# Editing a nanobody against BamB

The target is outer membrane protein assembly factor BamB from Legionella clemsonensis.

Target sequence: MWRKPASVYKNMAIDDTTLYITDSDDVVWAINRQNGQVNWKQVALKARGLTEPVLMDNRVIVGDKTGLLHVLAKSNGNLISRAQLGGAITTAPSISRNNIYVMTSNGKLNRFSVS

Starting nanobody, numbered sequentially along the chain: EVQLVESGGGLVQAGGFLRLSCELRGSTFRNAVMAWFRQAPGKEREFVAGMLGLIQYGEFVKGRFTISRDNAKSTVYLQMSSLKPEDTAIYFCARRLAQEITVNPEDYDYWGRGTQVTVSS

This is the structural model for those sequences.
Amino acid sequence: MWRKPASVYKNMAIDDTTLYITDSDDVVWAINRQNGQVNWKQVALKARGLTEPVLMDNRVIVGDKTGLLHVLAKSNGNLISRAQLGGAITTAPSISRNNIYVMTSNGKLNRFSVS
Amino acid sequence: EVQLVESGGGLVQAGGFLRLSCELRGSTFRNAVMAWFRQAPGKEREFVAGMLGLIQYGEFVKGRFTISRDNAKSTVYLQMSSLKPEDTAIYFCARRLAQEITVNPEDYDYWGRGTQVTVSS
Repeated sequence: MWRKPASVYKNMAIDDTTLYITDSDDVVWAINRQNGQVNWKQVALKARGLTEPVLMDNRVIVGDKTGLLHVLAKSNGNLISRAQLGGAITTAPSISRNNIYVMTSNGKLNRFSVS
Repeated sequence: EVQLVESGGGLVQAGGFLRLSCELRGSTFRNAVMAWFRQAPGKEREFVAGMLGLIQYGEFVKGRFTISRDNAKSTVYLQMSSLKPEDTAIYFCARRLAQEITVNPEDYDYWGRGTQVTVSS
């Protein structure tokens, strides 16, 4: 009993094949959108207060309330990189071309690119 | 023995450009954070740029510098353009064997000797 989401939900991002979800325990899930099977889950970020995921190429990106920006591989959920911003990240990052824009709770806008 | 060897510093006119290089010898490069810091006389070391997958710049950079790396050569670069007298400093390469980029110099485990950049008016 599986149905296709009509749009991106608050705690999820979607591509052609996969749903990406940050759950209430701060576990990040990748789920096959056709049949609902779990492709992977990332449990190492539990209790960090994650934002909803955003997608960028082969990356899943979440922020957390301690001010870390986490970049996970779309293929397996493994951590590629993270960066400390010095203020809580409570709003999902915004993606534009090759840039990641992150607003921290102290009102600063941070810009990262990827290599 | 682990060594970071910077090069490419020098004297340049305002508005000019320089390319700094830093080769890591004797340790893991590919999956480590590589970063540039700078220190002007009488000031604390200041984060310039860092990378591992993500690229992060110090606020003062404002698009003027570009960090890049070549894993085959174990080398990180800092391409500096639109240089200002305020950019005059010793530039240091640093390595952190972790997956977290940080602006805090104390989190980096190896440092180069630095290369002087002097920007004249």

All structures and binding effects described here are computed rather than measured.

## The CDR2 loop

What is the expected affinity change for the G53N candidate?

Result: A predicted decrease, so the starting design remains the parent, the best design so far. Binder Gly53, in CDR2, hydrogen-bonds through its backbone to target Ser115. With asparagine, the complex cannot be modelled confidently. Glycine may allow a backbone shape or close approach that a side chain hinders.

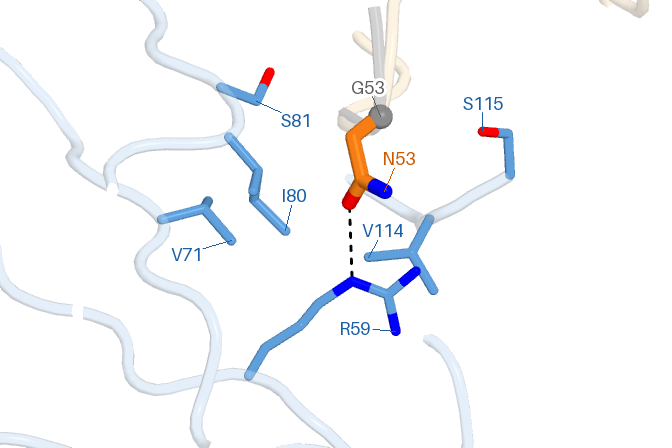
G53N near target Ser81, Val114 and Ser115, with the old side chain gray, the new one orange and the target's residues blue. In every panel, a dashed line is a polar contact in that particular model; the text goes by what most predictions agree on, which may be fewer bonds.

What would you expect L54N to do to binding strength, if anything?

Result: Probably weaken it greatly, so the parent stays. Binder Leu54 rests against target Leu69, Val71 and Arg82, and the candidate has no reliable placement. Asparagine is similar in size but polar, which likely suits this greasy patch poorly.

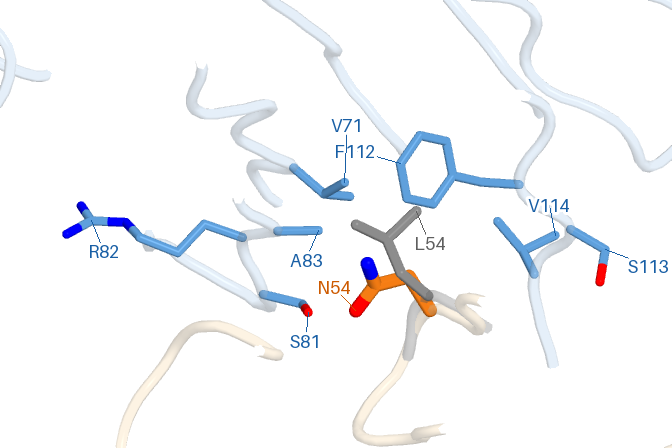
L54N, laid onto the parent's pose, near target Val71, Arg82 and Phe112.

Make a call on Y57S: keep, cut or indifferent?

Result: Cut; predicted binding worsens. Binder Tyr57 has no consistent target contact in the parent, yet serine leaves the pose uncertain. The contacts don't explain this, though the ring might help shape CDR2.

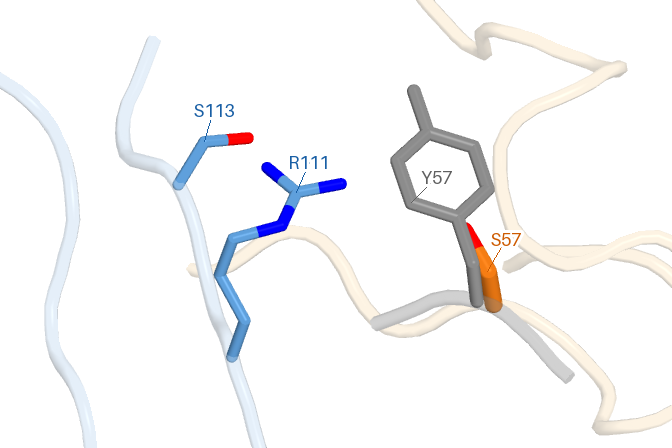
Y57S beside target Arg111 and Ser113.

## CDR2 and CDR3 together

Is the pair E59L and I101F expected to increase affinity?

Result: No; a decrease is expected, and both edits are dropped. Binder Glu59 in CDR2 forms a salt bridge with target Lys108, while binder Ile101 in CDR3 pairs its backbone with target Arg82. No dependable pose emerges for the candidate. Leucine cannot supply the charge and phenylalanine adds bulk, so either could be responsible.

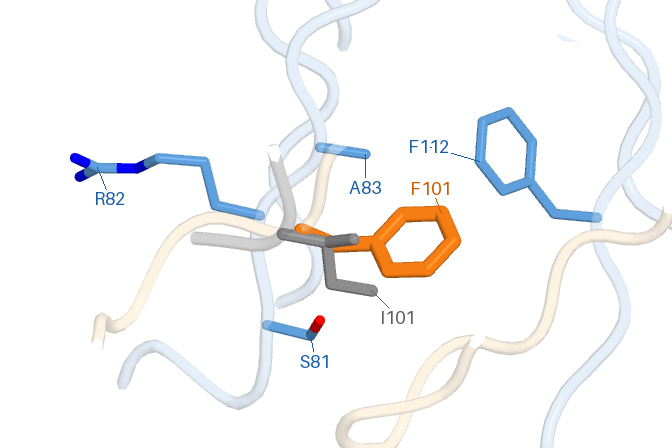
I101F near target Arg82, Ala83 and Phe112.

How is affinity expected to change with E59W and I101S?

Result: A predicted decrease, leaving the parent in place. The pose is again uncertain. Tryptophan cannot form a salt bridge to target Lys108, and serine is less inclined than isoleucine to adopt a strand shape. Losing binder Glu59 is common to both pairs, which is suggestive but does not isolate it.

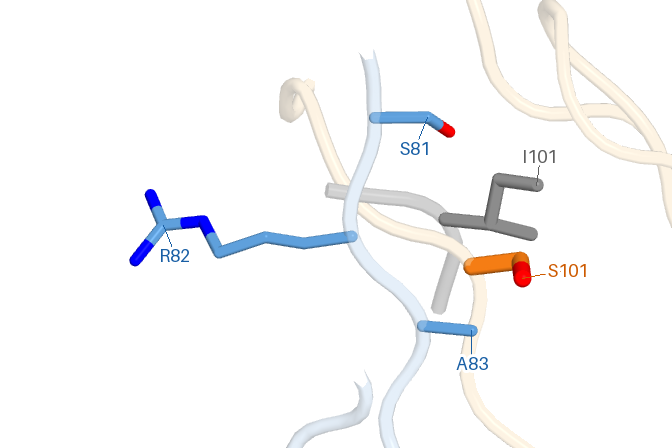
I101S beside target Ser81, Arg82 and Ala83.

What would you expect Q56Y with Q99P to do to binding?

Result: Probably strengthen it greatly, and this candidate becomes the parent. In CDR2, binder Tyr56 keeps glutamine's packing against target Phe112 and adds a hydrogen bond to target Asn110. In CDR3, binder Pro99 gives up glutamine's contacts with target Leu79 but retains the backbone bond to target Arg82.

Binder Leu54 also trades target Leu69 and Arg82 for Phe112. Tyrosine plausibly suits its aromatic and polar neighbours, and proline may stiffen CDR3, but the credit cannot be divided.

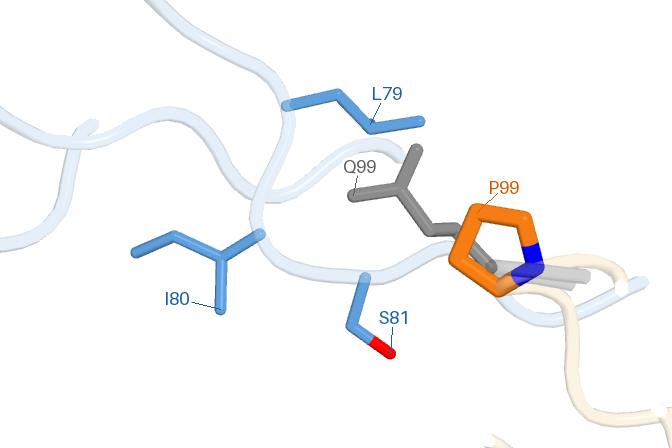
Q99P near target Leu79, Ile80 and Ser81.

## CDR2 along the target's strands

Keep, cut or indifferent: what is the call on Y56L?

Result: Cut; predicted binding worsens sharply. Leucine touches target Leu85 and Phe112 but cannot make tyrosine's hydrogen bond to target Asn110. Binder Pro99 loses its backbone bond to target Arg82, while binder Leu54, Tyr57 and Thr102 gain packing on target Ser81, Arg111 and Gln84, respectively. The new packing apparently does not make up for the ring and the lost bonds.

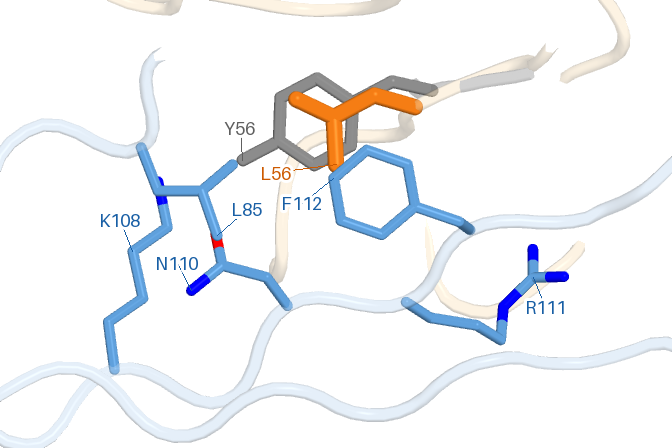
Y56L among target Leu85, Asn110 and Phe112.

Are L52I and Y57F together expected to raise affinity?

Result: No; a large decrease is expected, and the parent stands. Binder Leu52 bonds through its backbone to target Ser81, and binder Tyr57 only grazes target Arg111. The candidate cannot be placed with confidence. Isoleucine's branching near the backbone or phenylalanine's missing hydroxyl could matter, but the contacts don't settle which.

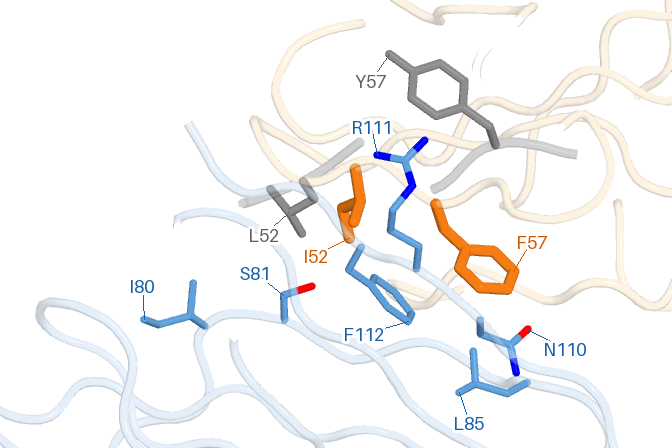
L52I and Y57F with target Ser81, Arg111 and Phe112.

What affinity change is expected for Y56T?

Result: A large predicted decrease, so tyrosine stays. The candidate has no trustworthy pose. Threonine has a hydroxyl too, but is probably too short to cover target Phe112 and reach target Asn110 as binder Tyr56 does.

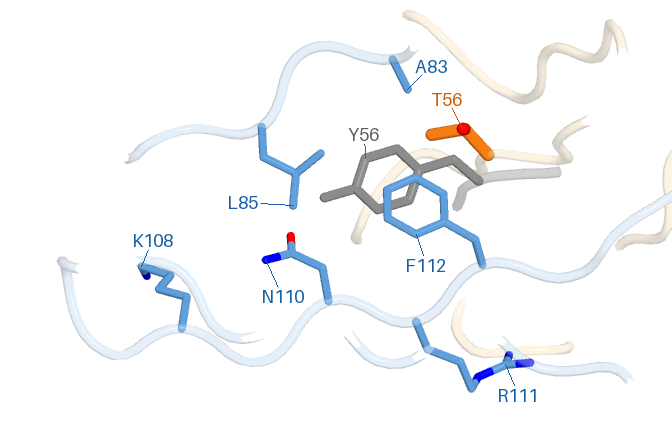
Y56T near target Asn110 and Phe112.

What, if anything, would L54Q do to binding strength?

Result: Probably weaken it greatly, and the edit is discarded. Binder Leu54 now lies against target Val71 and Phe112, and glutamine leaves the binding mode unresolved. As with asparagine, a polar amide seems a poor match for this hydrophobic surface.

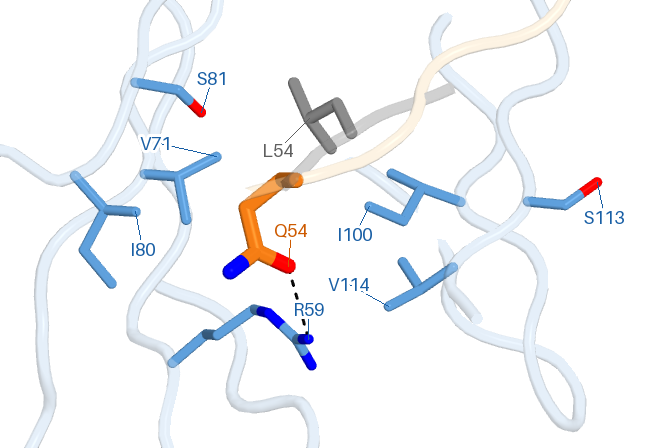
L54Q near target Val71, Ser81 and Ile100.

What is the call on I55W with P99Y: keep, cut or indifferent?

Result: Cut; predicted binding is much worse. Binder Ile55 pairs its backbone with target Ser113 and leans on target Ser115, while binder Pro99 bonds to target Arg82. No convincing pose is found with the aromatic replacements. Either large ring might disturb the backbone pairing.

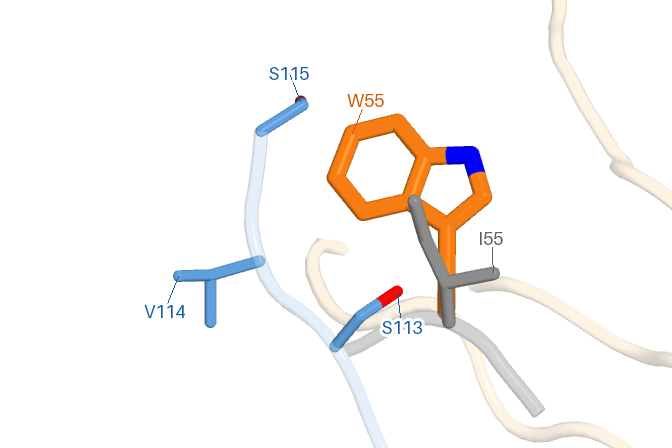
I55W beside target Ser113, Val114 and Ser115.

## CDR3 and the strand around target Ala83

Is E100V expected to increase affinity?

Result: Yes, an increase is expected, and this candidate is the new parent. Binder Glu100 lies against target Leu68, Arg82 and Gln84. Valine keeps Arg82 and Gln84 and exchanges Leu68 for target Ala83. Glutamate shows no salt bridge here despite the nearby arginine, so a compact, strand-favoring hydrophobic residue may make better use of the site.

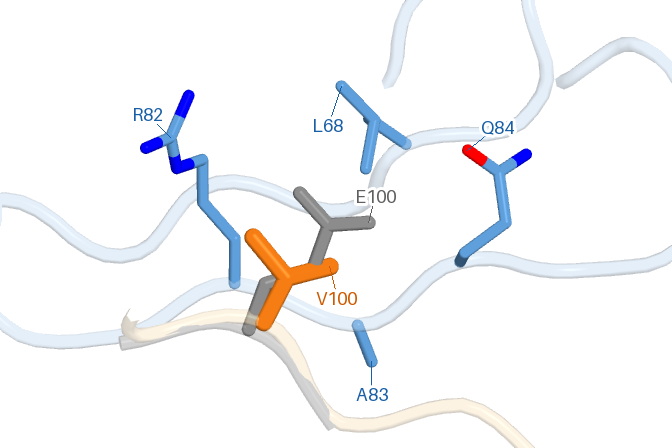
E100V against target Leu68, Arg82, Ala83 and Gln84.

What is the expected affinity change for L52G with V100E?

Result: A large predicted decrease, so neither edit is kept. Binder position 52 switches its backbone bond from target Ser81 to Ser115, and binder Gly53 picks up Ser81, suggesting that CDR2 has rearranged. The restored glutamate regains target Leu68 but lacks valine's contact with target Gln84. Undoing E100V probably accounts for part of the loss, and a more flexible CDR2 may add to it.

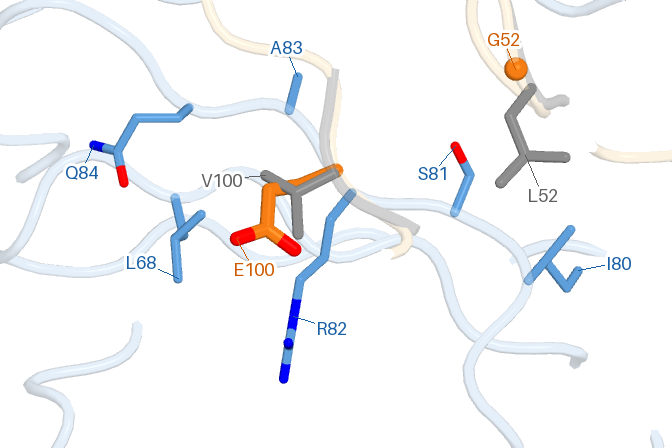
L52G and V100E with target Leu68, Ser81, Arg82 and Gln84.

## Around target Phe112 and Arg82

What would you expect Y56H to do to binding?

Result: Probably weaken it, so the parent is unchanged. Histidine still meets target Phe112, but the hydrogen bond to target Asn110 disappears. The smaller ring seems to do only part of tyrosine's job.

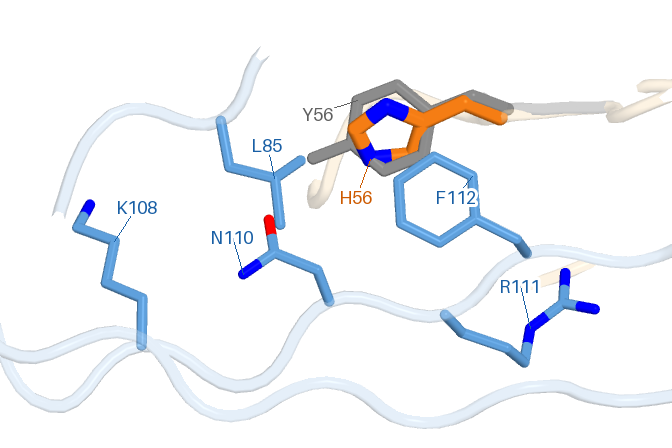
Y56H near target Asn110 and Phe112.

Keep, cut or indifferent for Y56H combined with P99G?

Result: Cut; predicted binding worsens. Binder His56 again touches target Phe112 without bonding to Asn110, and binder Gly99 preserves proline's backbone bond to target Arg82. Histidine alone also causes a drop, so there is no clear separate verdict on glycine.

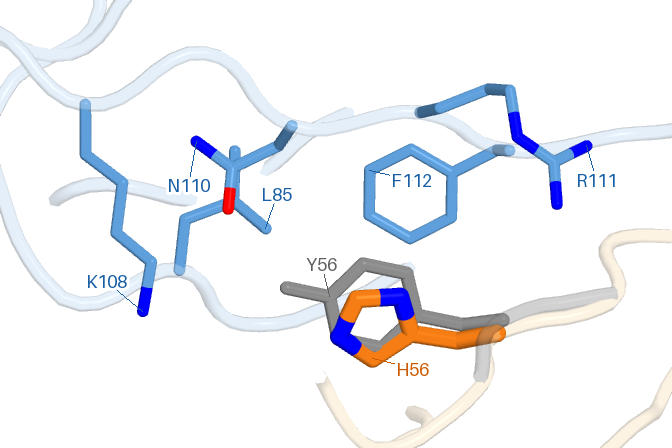
Y56H, from the paired candidate, beside target Asn110 and Phe112.

Is the combination of L54F and I101S expected to increase affinity?

Result: No; a large decrease is expected, and the parent stays. Binder Leu54 nestles among target Val71, Ser81, Arg82 and Phe112. Binder Ile101 pairs its backbone with target Arg82 and Gln84 and contacts Ala83. The candidate's pose is unreliable. Phenylalanine may be too bulky, or serine may loosen the strand pairing, or both.

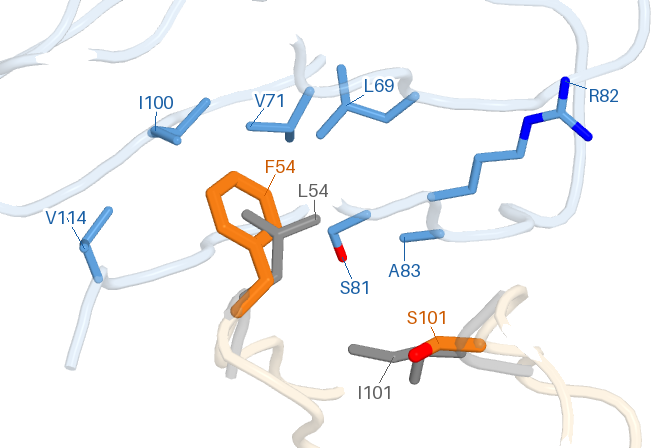
L54F and I101S among target Val71, Ser81, Arg82 and Ala83.

What affinity change is expected from Y56N with P99Q?

Result: A predicted decrease, so both are set aside. Binder Asn56 touches target Phe112 but lacks the bond to Asn110, and binder Leu54 loses its own Phe112 contact. Binder Gln99 keeps the backbone bond to target Arg82. Losing tyrosine is a plausible cause, though position 99 may contribute.

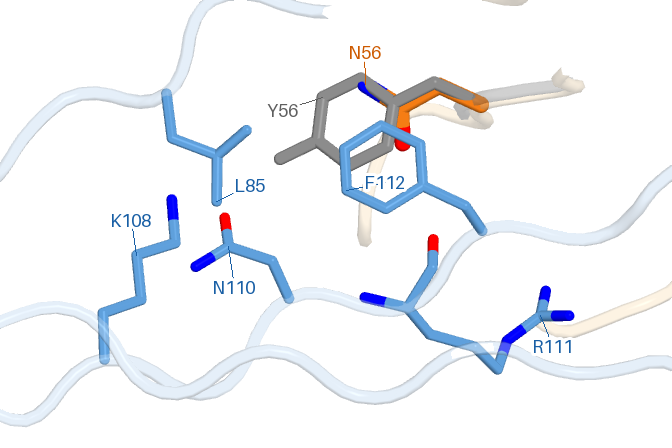
Y56N near target Asn110 and Phe112.

## Farther along CDR3 and CDR2

What would you expect V103R to do to binding strength?

Result: Probably strengthen it, and this candidate becomes the parent. Binder Val103, in CDR3, has no consistent target contact, whereas the much longer arginine hydrogen-bonds to the backbone of target Leu85. In CDR2, binder Tyr56 gains packing on target Asn110, and binder Tyr57 gains packing and a backbone bond with target Arg111. The added anchor may help both loops settle.

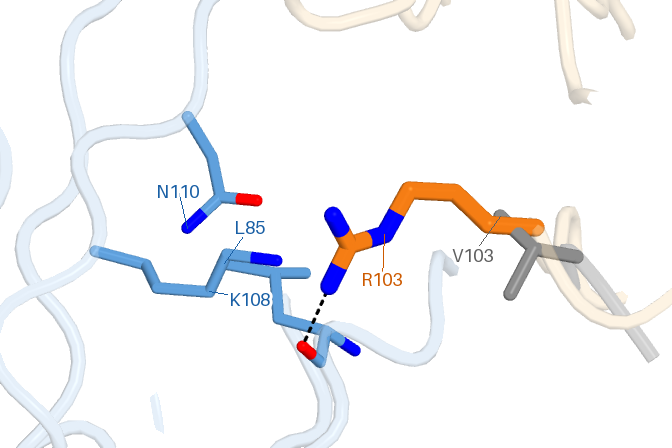
V103R near target Leu85, Lys108 and Asn110.

What is the call on Y57I: keep, cut or indifferent?

Result: Cut; predicted binding worsens. Binder Tyr57 now lies along target Arg111, Phe112 and Ser113, pairing its backbone with Arg111 and hydrogen-bonding to Ser113. Isoleucine holds none of these contacts steadily, and binder Tyr56 loses its packing on target Asn110. Tyrosine's long, flat side chain appears to help seat this stretch of CDR2.

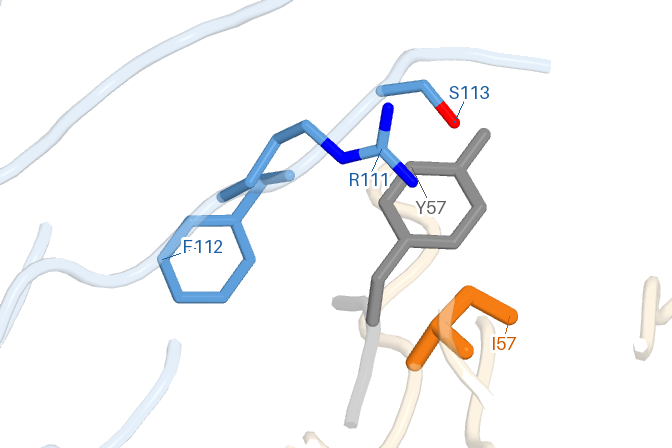
Y57I beside target Arg111, Phe112 and Ser113.

## What this target wants

The best design carries Q56Y, Q99P, E100V and V103R. It is predicted to bind far better than the start, with a confidently modelled interface.

Final sequence: EVQLVESGGGLVQAGGFLRLSCELRGSTFRNAVMAWFRQAPGKEREFVAGMLGLIYYGEFVKGRFTISRDNAKSTVYLQMSSLKPEDTAIYFCARRLAPVITRNPEDYDYWGRGTQVTVSS

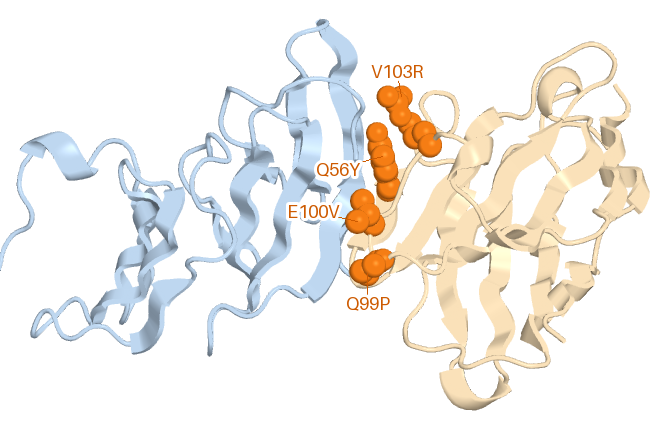
The whole final complex, with the target pale blue, the binder pale orange and the side chains that differ from the start as orange spheres.

The predictions favor a binder that pairs its backbone with exposed target strands: CDR2 along target Arg111 to Ser113 and on to Ser115, and CDR3 along target Arg82 to Gln84.

In the binder's CDR2, they favor glycine at 53, leucine at 54 against target Val71 and Phe112, and tyrosines at 56 and 57. Tyr56 combines packing on target Phe112 with a hydrogen bond to Asn110, which no tested replacement reproduces. Binder Leu52, Ile55 and the Glu59 that meets target Lys108 look worth keeping, though each is changed only in pairs.

In the binder's CDR3, they favor a compact hydrophobic residue at 100 and a long hydrogen-bond donor at 103, as valine and arginine provide. Ile101 is likewise changed only in pairs, and Pro99 is carried along without evidence of a benefit of its own.

The edits to avoid, on these predictions, are polar amides at binder positions 53 and 54 and smaller substitutes for either tyrosine, even where the ring at first seems to touch nothing.